Scientist: What part of the target, a signal recognition particle protein from Hyphomicrobiales, does the binder cover? These are the sequences, each numbered from its first residue.

Target: MADTNYDLAESLGNLIAAEEFCDLSYNQDAIASFIEQKVPADDLEFVNSLDTDILYASDQLSEMSGSRKTAFCTQIKRTAKHYGFSK

Starting binder, the first baseline: SEIREAARALRELIEASLEKAERLEALLVDNPELLHEVQQVRREAERARRFLDAIERREPSDENLRKIRRLYGRVAHFYGLLGRIEARARQ

The predicted pose of the binder on its target:
């Protein structure tokens, strides 16, 4: 029985949505490699879950500003580096 | 209006999904694999509810209508999944 990793989809969705919000530029090959390593090729539910999580995160981020945005984006830069999406 | 009707339909489906998930959780206390699947669906339905609450606080727009309709399809999928989990539990 396939067990879609909804937690991973949420975490990745938050990180992906933050790319534009925080003015970052991720390595697209690194993102692709991460997904190929972590997500079974036939798990279409993961892709649909990821799309929805990006929608949720983008919506929530649009309401963030000021020092909260600065703190958030500072942490996002560290997280993206940890996942290998940036240097 | 079209957006109010869509939002009402989505909320009804979300609440139906949450109610069904709660019933299945009680049924599946001794089946950790299926219980986990139901709990994941409940979490997703709760996320959808929070998103709908946020959308309803905003001005109506075609963009928000599209978001509601996209989410309706997603929650409908989860409602169907709960039905399939129930069928598996009864096997």

Colleague: A mostly helical surface. On the target, Leu44, Leu55 and Tyr56 offer greasy or aromatic contacts, Tyr6 adds another ring, and Glu10, Glu45, Asp53, Asp59 and Glu63 make the surface strongly acidic. Met1, Ala2 and Asp3 form a loop at its edge. The structures and the changes in binding discussed here are all computed predictions; none was measured in a lab.

Scientist: The binder's helices 2 and 3 face the target. The first mutant has two mutations: alanine in place of Glu19 on helix 1, and alanine in place of Arg74 on helix 3. How does it fare?

Colleague: Predicted binding is improved, so this mutant becomes the baseline. Residue 19 has no steady target contact before or after. Arg74 had a salt bridge with target Glu45 and packed on Asn48; Ala74 keeps only a backbone hydrogen bond to Asn48. Nearby, the binder's Arg70 now packs on Leu55 and His77 on Asn48. Perhaps the smaller side chain lets these neighbours settle closer, but the two mutations aren't separated.

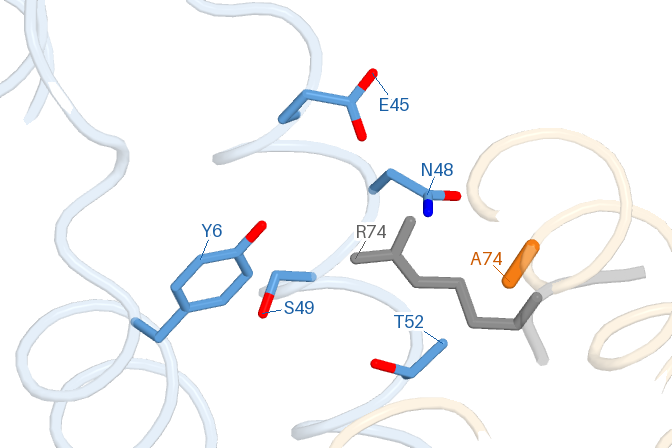
Alanine in place of the binder's Arg74, near target Tyr6, Glu45, Asn48, Ser49 and Thr52; old side chain gray, new one orange, target residues blue. Each close-up shows one of several predicted models, with close polar atoms joined by dashes; the text follows the consensus of the predictions, so the two can differ.

Scientist: Next, lysine in place of Glu37 on helix 2, together with valine in place of Lys67 on helix 3?

Colleague: It is a far poorer predicted binder, and the baseline stays. Lys37 gains contacts with the loop: packing on Met1, a hydrogen bond to Ala2's backbone and a salt bridge with Asp3. Val67 still packs on Leu55 but loses the lysine's salt bridge with Asp59. That lost charge pair may outweigh the gains, though the pair of mutations can't prove it.

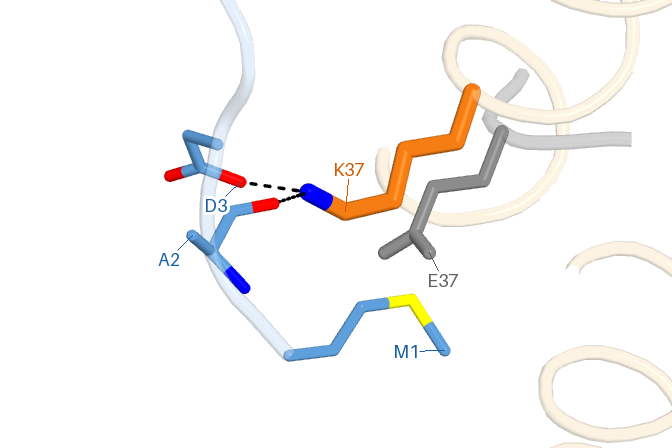
Lysine in place of the binder's Glu37, with target Met1, Ala2 and Asp3.

Scientist: What about arginine in place of His77, on helix 3?

Colleague: Predicted binding is essentially unchanged, and the baseline stays. His77 hydrogen-bonds to Glu45 and packs on Glu45 and Asn48. Arg77 does both with Asn48 instead. One polar contact seems to stand in for another.

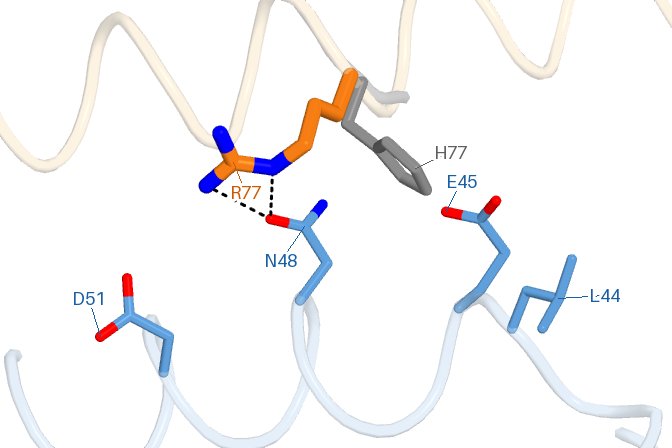
Arginine in place of the binder's His77, near target Leu44, Glu45, Asn48 and Asp51.

Scientist: And aspartate in place of Glu37 combined with valine in place of Ala48, both on helix 2?

Colleague: Predicted binding is greatly reduced; the baseline is kept. Asp37 sits near target Asp3, which has the same charge. At position 48, the backbone hydrogen bond to Tyr56 disappears, and Val48 only grazes Thr52. Repulsion at 37 and added bulk at 48 could both contribute, and this mutant can't apportion the blame.

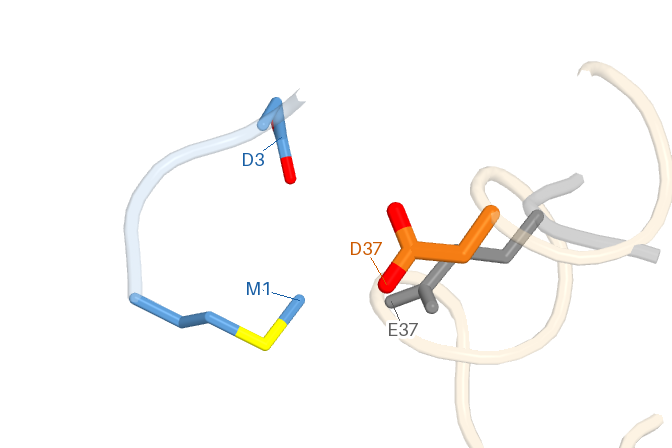
Aspartate in place of the binder's Glu37, with target Met1 and Asp3.

Scientist: Now two changes on helix 3: valine in place of Leu71 and isoleucine in place of Leu81?

Colleague: This is a far poorer predicted binder, so the baseline stands. Val71 still packs on Tyr56, while Ile81 merely brushes Tyr6 and Glu45, where Leu81 packed on Glu45. Other contacts come and go, including a regained salt bridge between the binder's Arg47 and Glu10. The contacts don't account for so large a drop.

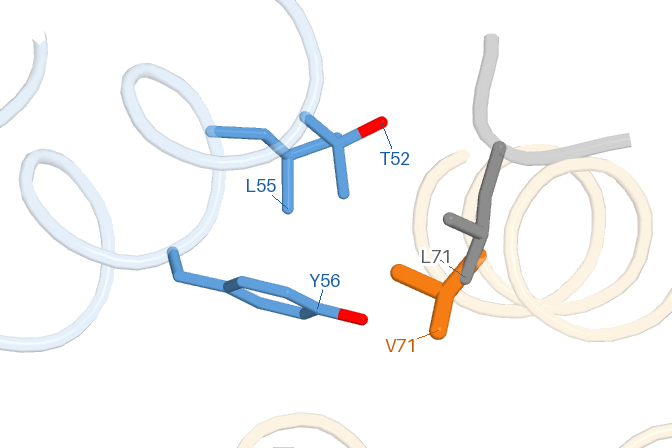
Valine in place of the binder's Leu71, near target Thr52, Leu55 and Tyr56.

Scientist: Glu44 on helix 2 packs on target Tyr6 but lies close to Asp53, another acid. What does phenylalanine in place of Glu44 do?

Colleague: It greatly reduces predicted binding, and the baseline stays. The model no longer places the complex reliably, so no new contacts can be read. A large aromatic ring may simply not suit the space that glutamate fills, despite the nearby like charge.

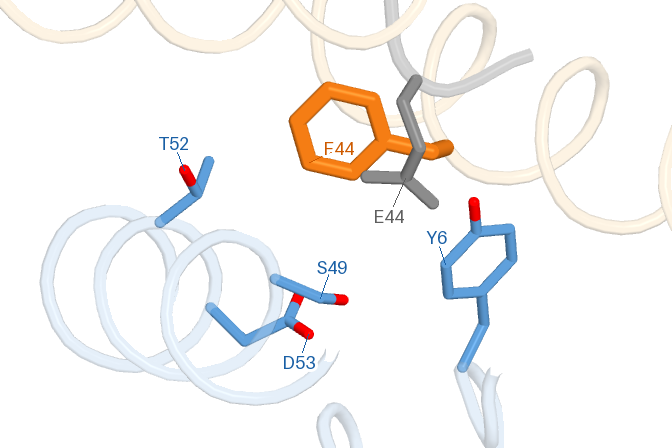
Phenylalanine in place of the binder's Glu44, near target Tyr6, Ser49, Thr52 and Asp53.

Scientist: How about glutamate in place of Arg70 plus glutamine in place of Ala74, both on helix 3?

Colleague: Predicted binding is far worse, and the baseline is unchanged. Arg70 has a salt bridge with Asp51, a hydrogen bond to its backbone and packing on Leu55; Glu70 keeps only the packing. Gln74 actually adds contacts with Asn48 and Thr52. Losing the positive charge beside Asp51 is a plausible cause, but the mutations came together.

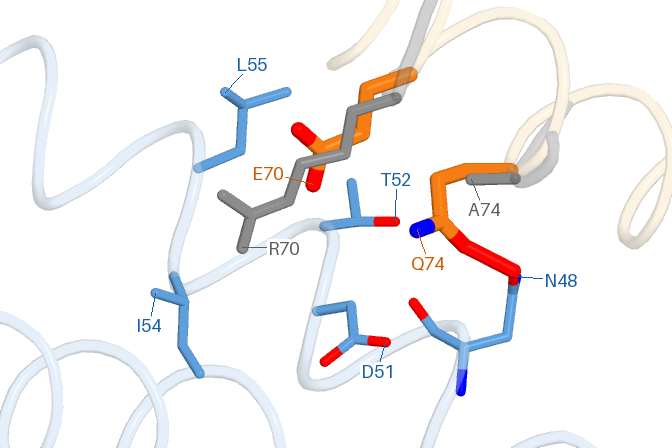
Glutamine in place of the binder's Ala74 and glutamate in place of Arg70, near target Asn48, Asp51, Thr52, Ile54 and Leu55.

Scientist: Then glycine in place of Arg47, on helix 2?

Colleague: The mutant is a far poorer predicted binder; the baseline remains. Arg47 forms a salt bridge with Asp53 and packs on Tyr56. Glycine has no side chain to do either, and the complex loses its reliable predicted placement. As a single mutation, it points to Arg47 itself as important.

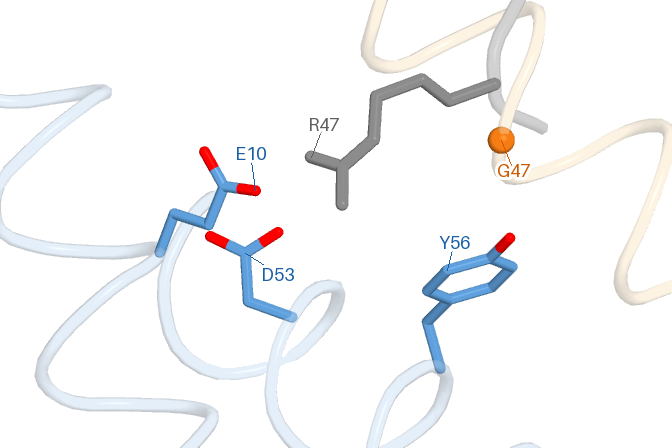
Glycine in place of the binder's Arg47, near target Glu10, Asp53 and Tyr56.

Scientist: What happens with phenylalanine in place of Leu81, on helix 3?

Colleague: Predicted binding is improved, and this mutant is the new baseline. Phe81 packs on Glu45, as Leu81 did. The additions are next door: His77 reaches Leu44, and the binder's Phe78 packs on Tyr6 and Asn48. The larger ring may help hold those neighbours against the target.

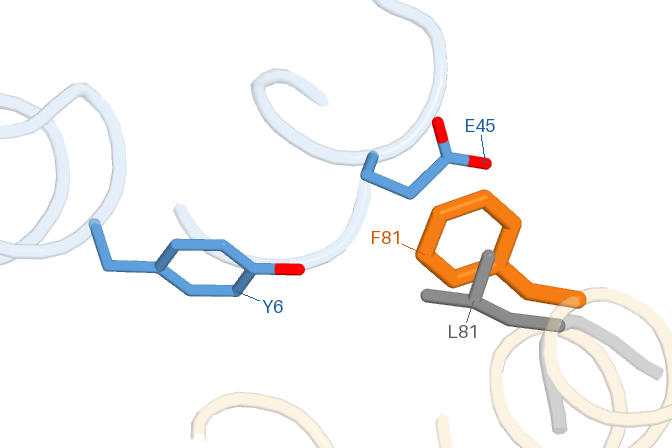
Phenylalanine in place of the binder's Leu81, with target Tyr6 and Glu45.

Scientist: And asparagine in place of Gly73, also on helix 3?

Colleague: Predicted binding is about the same, so the baseline stays. Both residues only skim Asn48. With so little contact at stake, a neutral result is unsurprising.

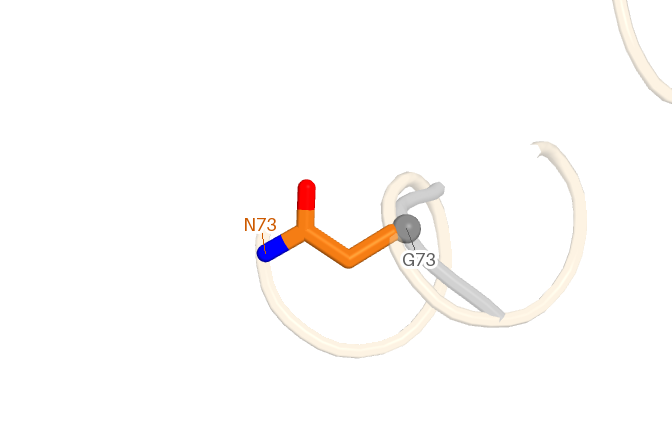
Asparagine in place of the binder's Gly73, with no target residue close enough to be drawn.

Scientist: Next come isoleucine in place of Ala48 on helix 2 and lysine in place of Arg70 on helix 3?

Colleague: Predicted binding falls sharply; the baseline is kept. Ile48 packs on Thr52, whereas Ala48 lightly touched Tyr56. Lys70 still packs on Leu55 but loses both polar links to Asp51, even though its charge is unchanged. The binder's Arg47 and Leu71 also stop packing on Tyr56. Bulk at 48 may disturb that area, but lysine at 70 could matter too.

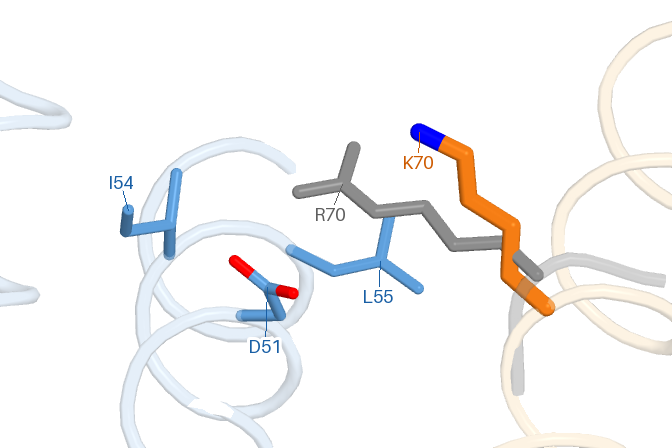
Lysine in place of the binder's Arg70, near target Asp51, Ile54 and Leu55.

Scientist: Does threonine in place of Phe78, on helix 3, change anything?

Colleague: Predicted binding is unchanged overall, and the baseline stays. Phe78 packs on Tyr6, Asn48 and Ser49, while Thr78 barely meets Glu45 and Asn48. Meanwhile the binder's Glu37 gains a hydrogen bond to Tyr6, and Glu44 gains one to Ser49. Those may compensate for the lost ring.

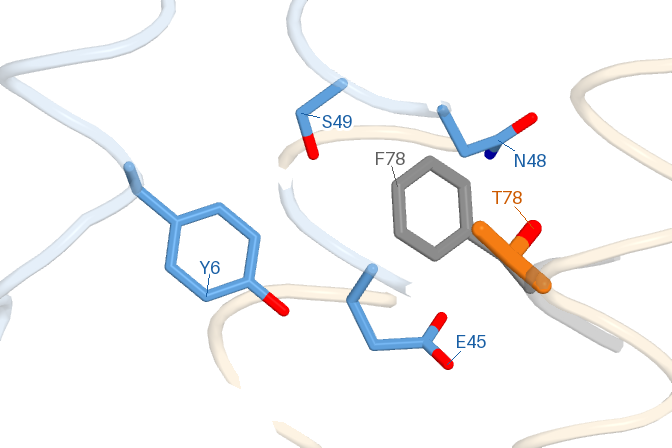
Threonine in place of the binder's Phe78, near target Tyr6, Glu45, Asn48 and Ser49.

Scientist: What of proline in place of Glu44 on helix 2, with tryptophan in place of Phe81 on helix 3?

Colleague: It is a much poorer predicted binder, and the baseline remains. The complex is not placed reliably, so neither new residue's contacts can be read. Proline commonly disrupts helices, which is a likely problem at 44; tryptophan's share is unknown.

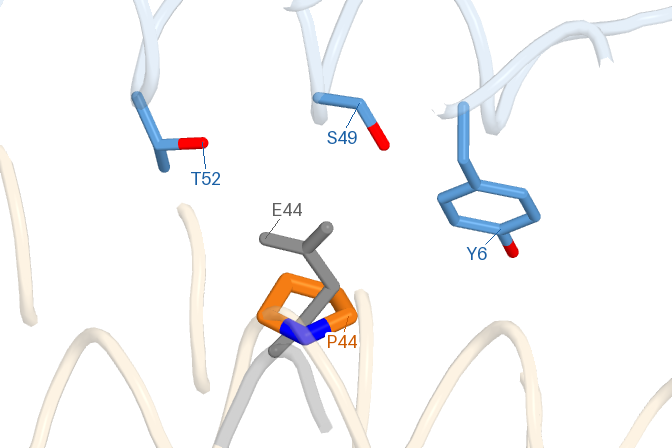
Proline in place of the binder's Glu44, laid onto the earlier design's pose, near target Tyr6, Ser49 and Thr52.

Scientist: Now glutamate in place of Lys67, on helix 3?

Colleague: Predicted binding is greatly reduced; the baseline stays. Lys67 packs on Leu55 and forms a salt bridge with Asp59. Glutamate would bring a negative charge towards that aspartate, probably causing repulsion, and the predicted placement becomes unreliable.

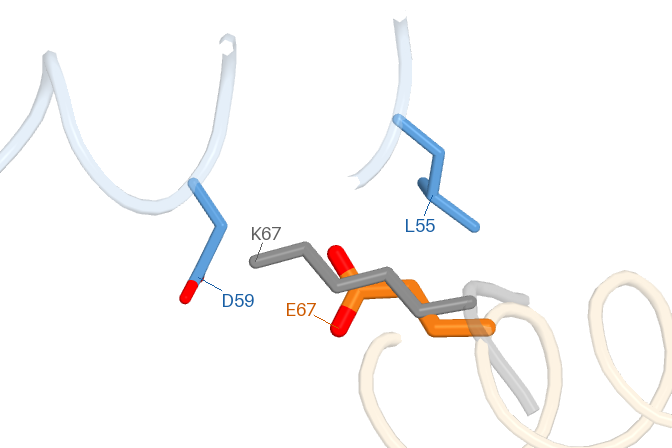
Glutamate in place of the binder's Lys67, near target Leu55 and Asp59.

Scientist: And aspartate in place of Glu44 on helix 2 with alanine in place of Arg70 on helix 3?

Colleague: This mutant is a far poorer predicted binder, leaving the baseline as it was. Asp44 still packs on Tyr6 and even hydrogen-bonds to it. Ala70, however, only grazes Leu55 and has no link to Asp51. Phe78 also stops packing on Tyr6 and Asn48. The missing arginine looks the likelier cause, though that isn't isolated.

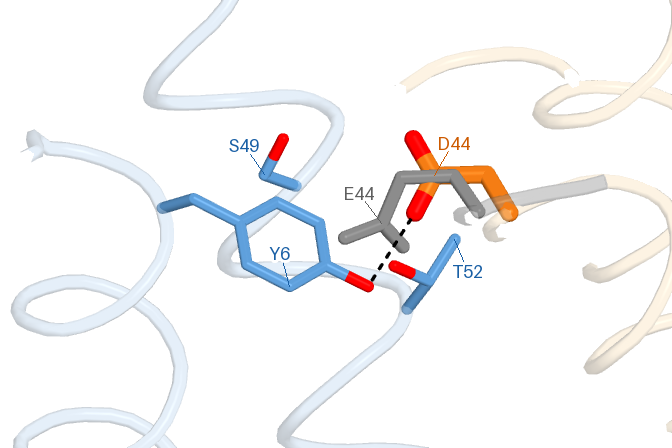
Aspartate in place of the binder's Glu44, near target Tyr6, Ser49 and Thr52.

Scientist: Suppose aspartate in place of Glu44 is paired instead with lysine in place of Arg70?

Colleague: Predicted binding is again far worse, and the baseline holds. Asp44 now only skims Tyr6, Ser49 and Tyr56, and Lys70 has no steady target contact. Keeping a positive charge at 70 doesn't rescue this pairing; lysine may not reproduce arginine's contacts.

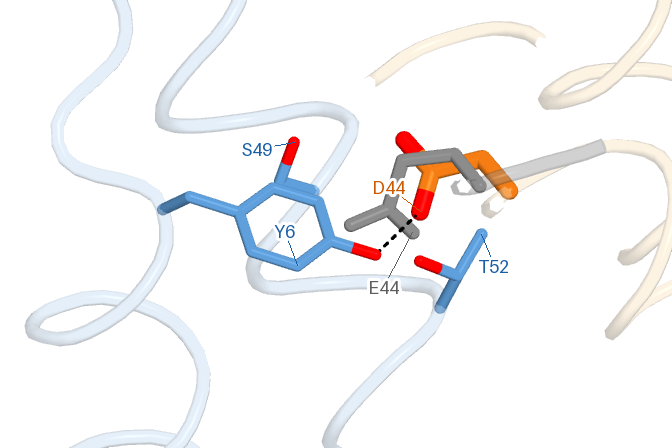
Aspartate in place of the binder's Glu44, here in the mutant with Lys70, near target Tyr6, Ser49 and Thr52.

Scientist: Next, two lysines on helix 2, in place of Glu37 and in place of Ala54?

Colleague: Predicted binding is improved, and this mutant becomes the baseline. Glu37 barely met Tyr6; Lys37 packs on Met1, hydrogen-bonds to the backbone of Met1 and Ala2, and forms a salt bridge with Asp3. Residue 54 goes from no steady contact to salt bridges with Asp59 and Glu63. Positive charge suits both acidic spots, but the two contributions aren't separated.

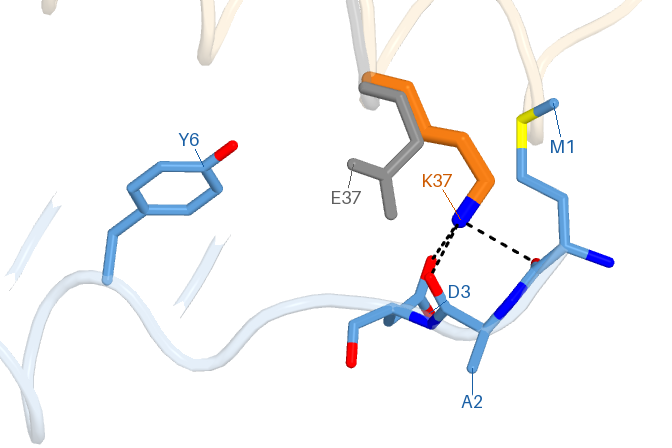
Lysine in place of the binder's Glu37, with target Met1, Ala2, Asp3 and Tyr6.

Scientist: And serine in place of His77, on helix 3?

Colleague: Predicted binding is reduced, so the baseline stays. His77 packs on Leu44 and Asn48 and hydrogen-bonds to Glu45; Ser77 just touches Glu45 and Asn48. Phe78 also loses its packing on Tyr6 and Ser49. Serine is probably too small to fill histidine's place.

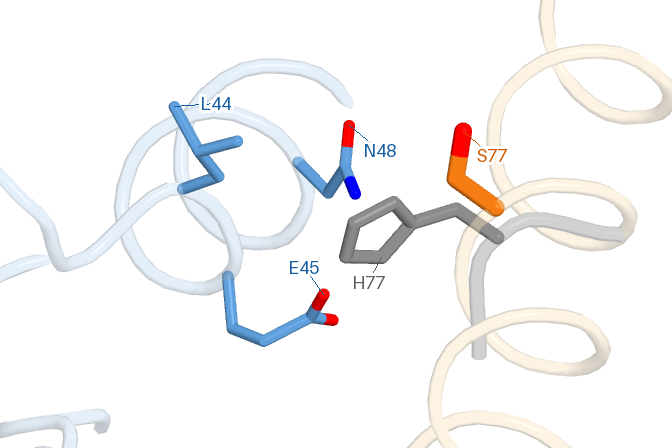
Serine in place of the binder's His77, near target Leu44, Glu45 and Asn48.

Scientist: So which design is best overall?

Colleague: The baseline with Ala19, Ala74, Phe81, Lys37 and Lys54. It is a far better predicted binder than the starting design.

Final binder: SEIREAARALRELIEASLAKAERLEALLVDNPELLHKVQQVRREAERARRFLDKIERREPSDENLRKIRRLYGAVAHFYGFLGRIEARARQ

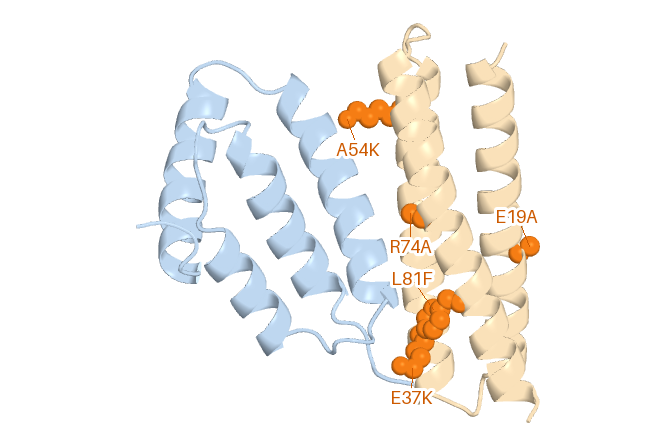
The whole final complex, target pale blue and binder pale orange, with the side chains that differ from the start as orange spheres.

Scientist: What does this target want from a binder?

Colleague: The predictions favor positive side chains facing its acids. Arg47, beside Glu10 and Asp53, has the clearest support, since glycine alone is very costly there. Lys67, between Leu55 and Asp59, should not become glutamate; valine also fares badly, though in a pair. Arg70 at Asp51 looks important, as glutamate, alanine and lysine all accompany large losses, but always beside another mutation. Lysines at 37 and 54 are favored together. Lys37 also appears in a losing pair, so its contacts alone don't guarantee a gain.

Scientist: And the uncharged or crowded positions?

Colleague: Keep Glu44: phenylalanine alone is harmful, and proline and aspartate do badly in pairs. Small Ala48 seems preferable to valine or isoleucine, again with paired evidence. At 81, phenylalanine is favored over leucine. Position 77 accepts histidine or arginine about equally, while serine does less well. Positions 73 and 78 accept the single changes tried. Above all, avoid placing negative charge by Asp59, and don't judge a mutant by its count of new contacts: several gain some and still lose predicted binding.